Scientist: How does the starting design, a 65-residue minibinder, sit on this PadR family transcriptional regulator from Pseudomonadota?
Target sequence: MSLPHILLGLIAEPMSGYAIKQEFDTKLGHFWFAELSQLYPALKKLEADGLAESTAGPSSKGPPKKLYRRTDAGREELLRWLASEPGVLPIRHPYLAQVFFLGASKNPASTLAFFRELKQRLVATVQRLNAVEAGWASEDPRYPDELPEDEFYVQMTLTAGLAVHTAYCAWCDDCIARIQRRFSLA
Starting binder: MPEPSPHLSPERQRRFRRAIEYFEAHPDTEEARRHLRYSQYFWANAEPDQLGDADDLLDAAERAM

Computed backbone of the complex, before any changes:
């Protein structure tokens, strides 16, 4: 299970549940998704297992925030996970599942529109990841090969996201062209 | 909309309703879609120990509106 270990990786310093979710979505969102309904129970379980601890955070007007930080036992568990075999698991792609069954619609114009919408969404992801790279490179002259060690590996997940989504954009173009040819569509 | 979490004050309910309606109408960026998802979660599910997180989300969402 990767979610608990990802959380241990994120909570090296005290963080609120909201801050953890933001960092999760902005930095890992192109390859890992977890809803808040999964995140909060996982944090509570880490705390119950002694792998994380919580403290009260500052509050100016509302209730105190709960801040989570990994314990020494949590760091040891993170390191054990990082030393384990690479996790190669089947990937769920909802849009590939949809594509698998598109023949049932008997509507080539509709399936062409589906691929165009899919490509538009993938292009938007590529554009967002490119903007992250450009901003990082412009703000840090150490980018990419002289980044601090932790950031060096985080940057590798950015390039993985660019590579994968760019490949799927090209795949969409090929599928669109094939549908257009087979069914004589514009 | 579903029923709000019983732990949300009327003020928090009003702020979340406003944010949800705004981001449902303006889903153009990934950030806007994140604000919508987070707001919908806390609207339905906020627990007492999450209200500080909910307030931080509302502050950030309102800045983005």

Colleague: It uses its second and third helices and the loop between them. On helix 2, Tyr38 lies against the target's Tyr18, Lys21, Asp25 and Leu36, while Tyr41 and Phe42 cover the target's Leu36 and Tyr40. The loop's Asp49 pairs with the target's Lys44 and Lys66. On helix 3, Asp53 hydrogen-bonds to the target's Tyr40 and the backbone of Gly17 and Tyr18, and Asp56 pairs with the target's Lys65. These structures and all the effects on binding are computed, not measured.

Scientist: What does F42Y, on helix 2, do?

Colleague: It is predicted to strengthen binding. Phe42 rests on the target's Leu36 and Tyr40, and tyrosine keeps both contacts while adding a hydrogen bond to Tyr40. The gain probably comes from a hydroxyl finding a partner at no cost to the ring's packing. This design becomes the current lead.

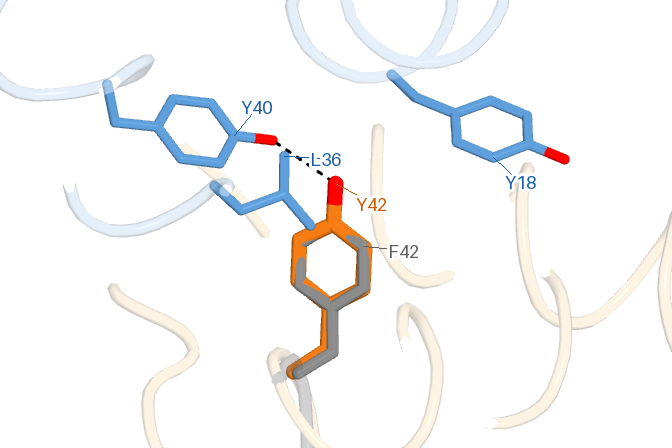
F42Y beside the target's Tyr18, Leu36 and Tyr40, with the old side chain in gray, the new one in orange and target residues in blue. Each close-up shows one of several predicted models, with close polar atoms joined by dashes; the text counts only contacts that most of the models share.

Scientist: And G52A with L57A, both on helix 3?

Colleague: The pair is expected to enhance affinity. Gly52 only grazes the target's Pro63 and Lys65, whereas alanine's methyl group settles against both. Ala57 still touches the target's Tyr18, as leucine did. Alanine also suits a helix better than glycine, so position 52 is a plausible source of the gain, but the two mutations can't be separated here. Both join the current lead.

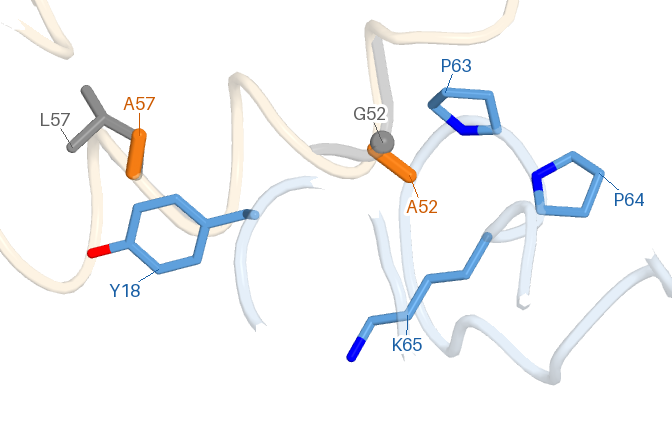
G52A and L57A with the target's Tyr18, Pro63, Pro64 and Lys65.

Scientist: How about Y41I together with Y42V?

Colleague: Predicted binding is sharply reduced. Tyr41 spans the target's Leu36, Ser37 and Tyr40, but isoleucine reaches only Leu36. Val42 hardly meets Leu36 and gives up both the packing and the hydrogen bond with Tyr40. The binder's Tyr38 also loses its hold on the target's Asp25. Short, branched side chains seem unable to cover the surface that the two rings do, so the tyrosines stay.

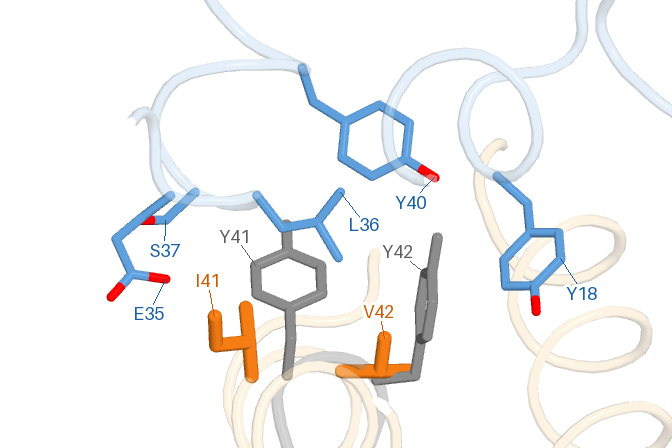
Y41I and Y42V near the target's Leu36, Ser37 and Tyr40.

Scientist: What happens with E30V, earlier in helix 2?

Colleague: Predicted binding is essentially unchanged. In the current lead, Glu30 has no consistent contact with the target, and valine merely brushes the target's Arg128. The binder's Arg34 gains contacts with the target's Asp25 backbone and Thr26, while its Asp49 loses the salt bridge to Lys44. Position 30 appears peripheral, and the mutation isn't kept.

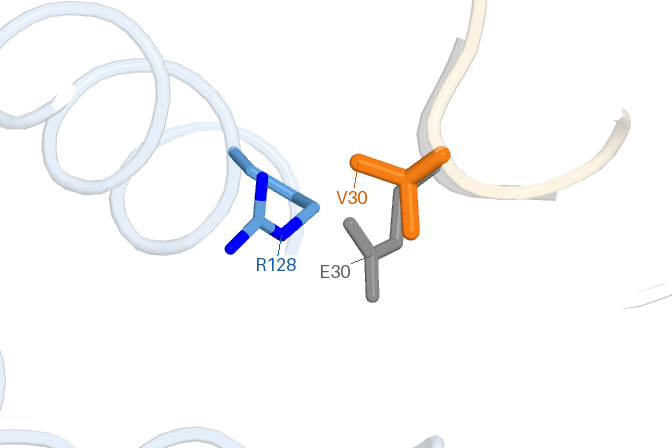
E30V next to the target's Arg128.

Scientist: Suppose R12V, on helix 1, is combined with Y42K.

Colleague: That is predicted to destabilize the complex considerably. Arg12 only skims the target's Pro63, and valine makes no lasting contact. Lys42 still touches the target's Tyr40 and hydrogen-bonds to it, but leaves Leu36. A flexible, charged chain is probably a poor substitute for a ring against leucine, although the valine could share the blame. Neither mutation goes forward.

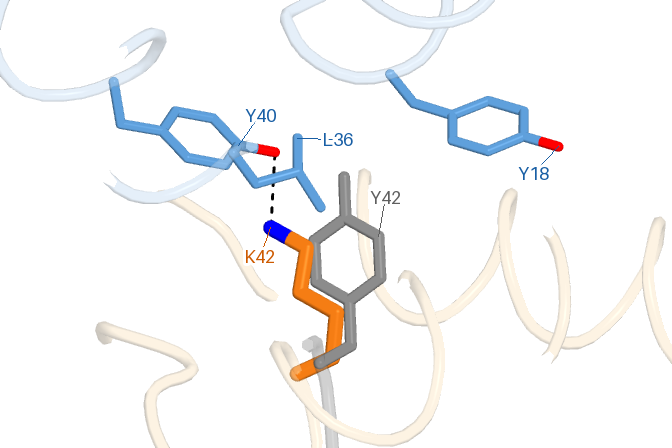
Y42K with the target's Tyr18, Leu36 and Tyr40.

Scientist: What about D53Y and D56W on helix 3?

Colleague: This design underperforms badly in silico. No reliable binding pose emerges, so I can't describe the new contacts. In the current lead, Asp53 hydrogen-bonds to the target's Gly17 backbone and Tyr40, and Asp56 lies on Tyr18 and pairs with Lys65. Large aromatics remove both negative charges and may well crowd a site that fits small polar groups. Both aspartates remain.

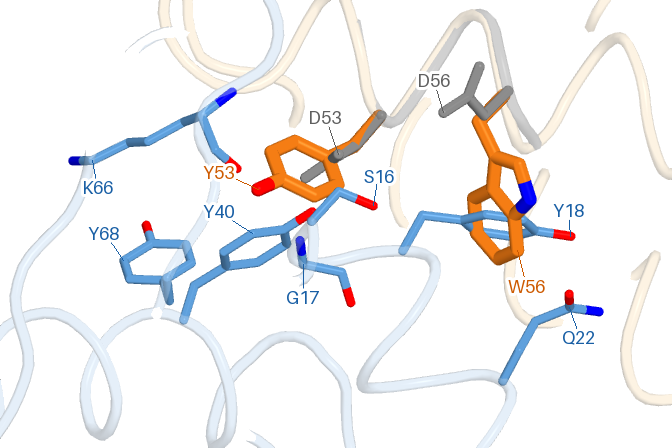
D53Y and D56W laid onto the earlier design's pose, near the target's Gly17, Tyr18, Tyr40 and Lys66.

Scientist: And D49E in the loop, paired with D56V?

Colleague: Together they are predicted to weaken binding. Asp49 forms salt bridges with the target's Lys44 and Lys66, while glutamate, despite having the same charge, makes only a glancing contact with Lys66. Val56 stays against the target's Tyr18 but cannot pair with Lys65. The lost salt bridges likely explain the drop, though I can't divide it between the positions. The current lead stands.

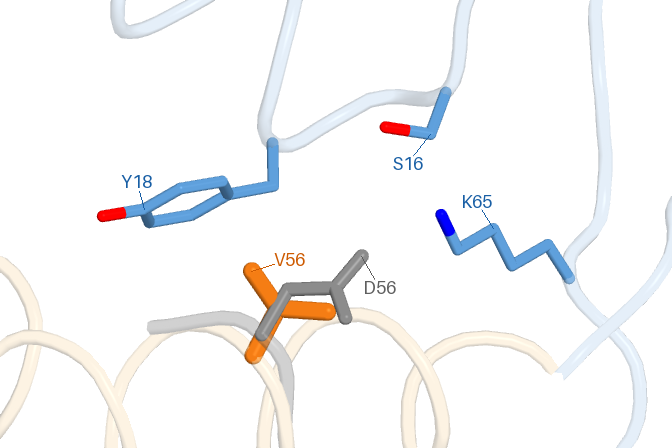
D56V beside the target's Ser16, Tyr18 and Lys65.

Scientist: What does D53Q do by itself?

Colleague: It is expected to reduce affinity greatly. This one mutation leaves the binder without a trustworthy pose. Asp53 tucks against the target's Gly17 and Tyr18, at the start of a helix, where exposed backbone NH groups welcome a carboxylate. Glutamine can form hydrogen bonds too, but it is longer and neutral, so I infer that the site needs aspartate's short reach, its charge or both. Asp53 stays.

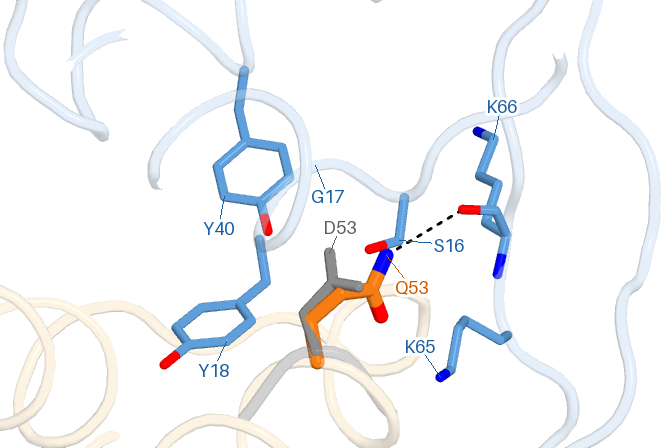
D53Q among the target's Gly17, Tyr18, Tyr40, Lys65 and Lys66.

Scientist: How does Y42P fare with D56N?

Colleague: Predicted binding is much reduced. Again the pose is too uncertain to read. Proline removes the ring that meets the target's Leu36 and Tyr40, and it lacks the backbone NH that a helix relies on, so it may distort helix 2. Asparagine resembles Asp56 in size but has no charge to offer the target's Lys65. Either could contribute, and neither is adopted.

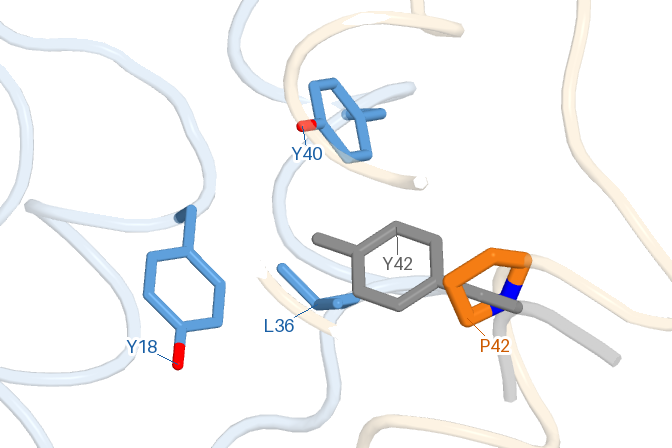
Y42P near the target's Tyr18, Leu36 and Tyr40.

Scientist: What about Y41L alone?

Colleague: It is predicted to weaken binding substantially. Leucine holds on to the target's Leu36 but loses Ser37 and Tyr40. A new salt bridge between the binder's Arg37 and the target's Glu35 doesn't make up for it. Hydrophobicity alone seems insufficient here, and tyrosine's length and flat ring probably let it span all three residues. The current lead keeps Tyr41.

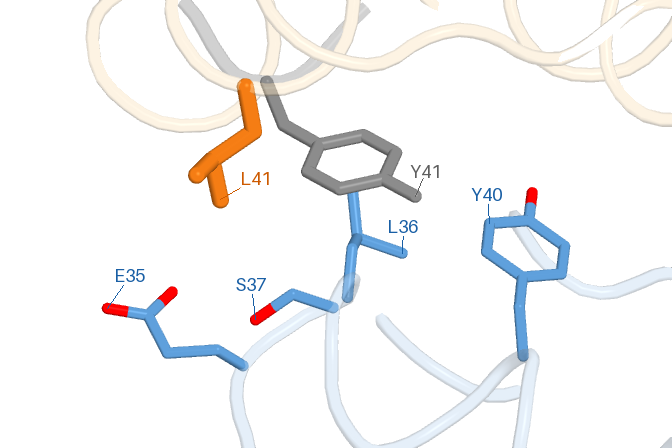
Y41L with the target's Glu35, Leu36, Ser37 and Tyr40.

Scientist: And Y42I alone?

Colleague: It underperforms the current lead in silico. Isoleucine makes no persistent contact where tyrosine engages the target's Leu36 and Tyr40. The binder's Tyr38 picks up packing on Leu36 and a hydrogen bond to Tyr40, but lets go of Asp25. It looks as though one ring fills in for the other at the cost of its own contacts. Tyr42 is retained.

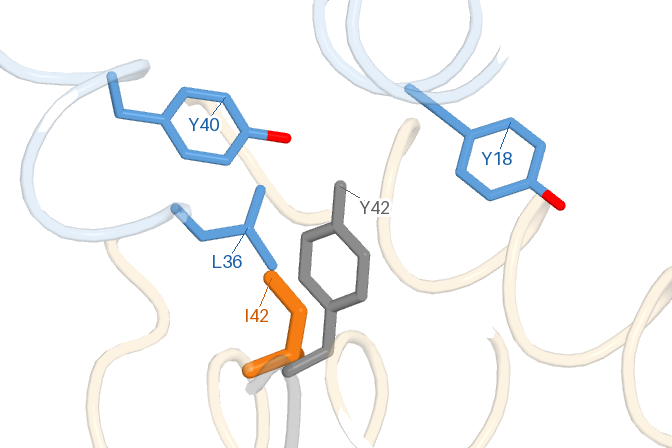
Y42I beside the target's Tyr18, Leu36 and Tyr40.

Scientist: What is the effect of R12Q?

Colleague: Predicted binding is about the same. Arginine's faint contact with the target's Pro63 disappears, as does the salt bridge from the binder's Asp49 to the target's Lys44, and neither seems to matter much. That hints that Y42K was the costlier half of its earlier pairing, though glutamine isn't valine. The current lead doesn't change.

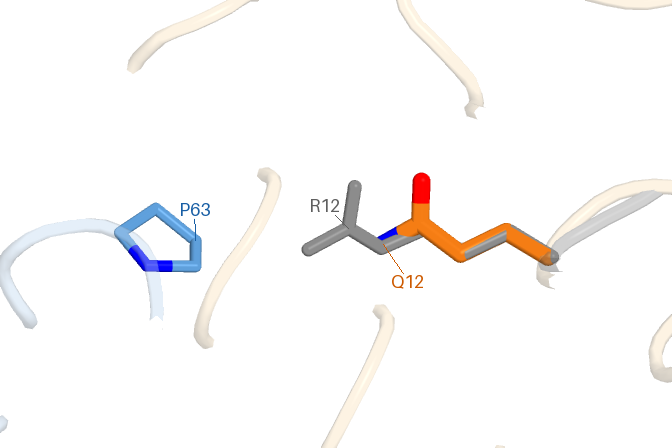
R12Q near the target's Pro63.

Scientist: How about E30K with Y41T?

Colleague: The combination is predicted to destabilize the complex severely. Lys30 puts a positive charge near the target's Arg128, where glutamate had no stable contact. Thr41 touches the target's Leu36 and Ser37 but falls short of Tyr40. The binder's Arg34 gains a salt bridge to the target's Asp25, while Tyr38 stops packing there. Repulsion and lost coverage could both be at work, and the design is set aside.

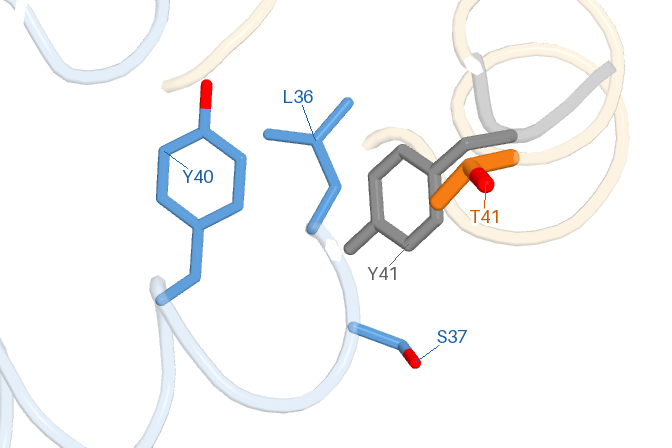
Y41T with the target's Leu36, Ser37 and Tyr40, in the design that also carries E30K.

Scientist: And Y41T without E30K?

Colleague: It is expected to reduce affinity, though less than the pair. Threonine again keeps the target's Leu36 and Ser37 and misses Tyr40, the contact that every replacement for Tyr41 has lost. The milder drop suggests that Lys30 adds a penalty in this background, plausibly by repelling the target's Arg128, since neutral valine was tolerated there. Tyr41 stays.

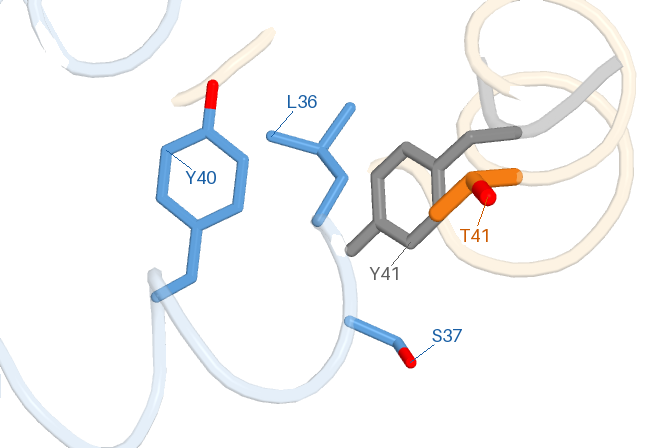
Y41T alone, beside the target's Leu36, Ser37 and Tyr40.

Scientist: What do R37E on helix 2 and A60G on helix 3 do?

Colleague: This design outperforms the current lead in silico. The binder's Arg37 only grazes the target's Asp25 and Phe33, whereas glutamate forms a salt bridge with Lys21, albeit near the like charge of Asp25. Gly60 gives up alanine's marginal contact with the target's Tyr18. The new salt bridge is the likelier explanation, but the mutations arrive together. Both are carried into the current lead.

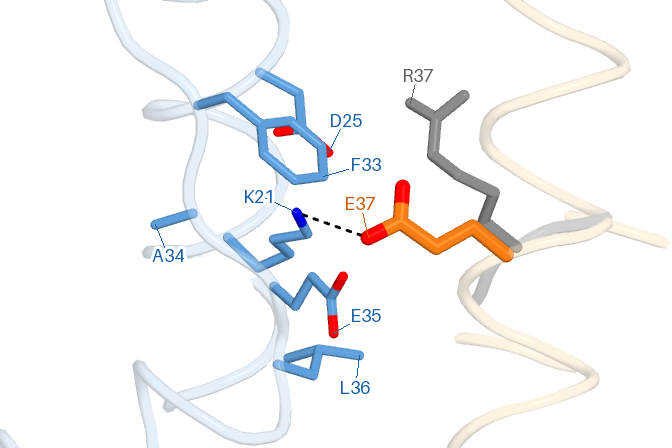
R37E near the target's Lys21, Asp25 and Phe33.

Scientist: And E37R with Y42F, restoring two starting residues?

Colleague: That is predicted to weaken binding. Arg37 rests on the target's Phe33 but forfeits the salt bridge to Lys21. Phe42 keeps its packing on the target's Leu36 and Tyr40 without the hydrogen bond. This agrees with the earlier gain from F42Y, so it can't tell us how much position 37 contributes. Neither reversal is kept.

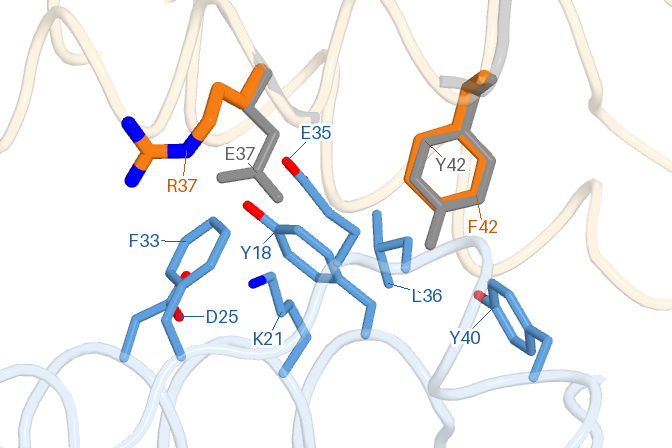
Y42F and E37R with the target's Lys21, Asp25, Phe33, Leu36 and Tyr40.

Scientist: Which design comes out best overall?

Colleague: The one carrying R37E, F42Y, G52A, L57A and A60G. Its modelled interface is confident, and its predicted binding is greatly improved over the start.
Final binder: MPEPSPHLSPERQRRFRRAIEYFEAHPDTEEARRHLEYSQYYWANAEPDQLADADDALDGAERAM

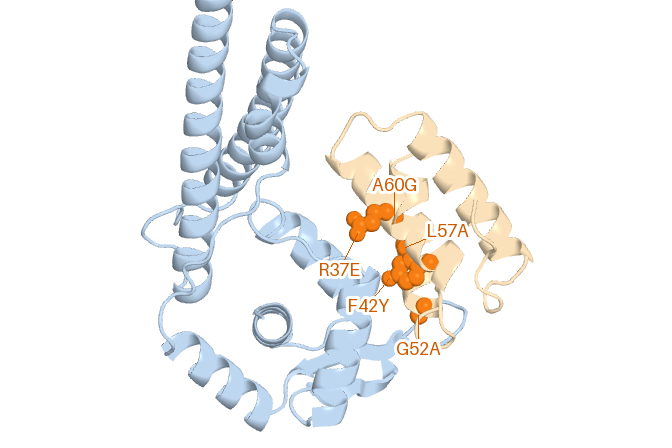
The whole final complex, with the target in pale blue, the binder in pale orange and the side chains that differ from the start as orange spheres.

Scientist: So what does this target want from a binder?

Colleague: The predictions favor tyrosines at binder positions 41 and 42, covering the target's Leu36 and Tyr40, with Tyr42 adding a hydrogen bond. They also favor aspartate at 53, against the target's Gly17 and Tyr18 backbone. Tyr38 lies across the target's Tyr18, Lys21 and Asp25, though it is never mutated.

Around that core, the preferred design sets acidic side chains against the target's lysines: Glu37 with Lys21, Asp49 with Lys66 and Asp56 with Lys65. Small alanines at 52 and 57 fit against the target's Pro63 and Tyr18, respectively. The evidence for these acids and alanines comes only from paired mutations.

Positions 12 and 30 each tolerate a neutral replacement. The predictions argue against trading either ring at 41 or 42 for a non-aromatic side chain, against a longer, neutral residue at 53 and, more tentatively, against a positive charge facing the target's Arg128.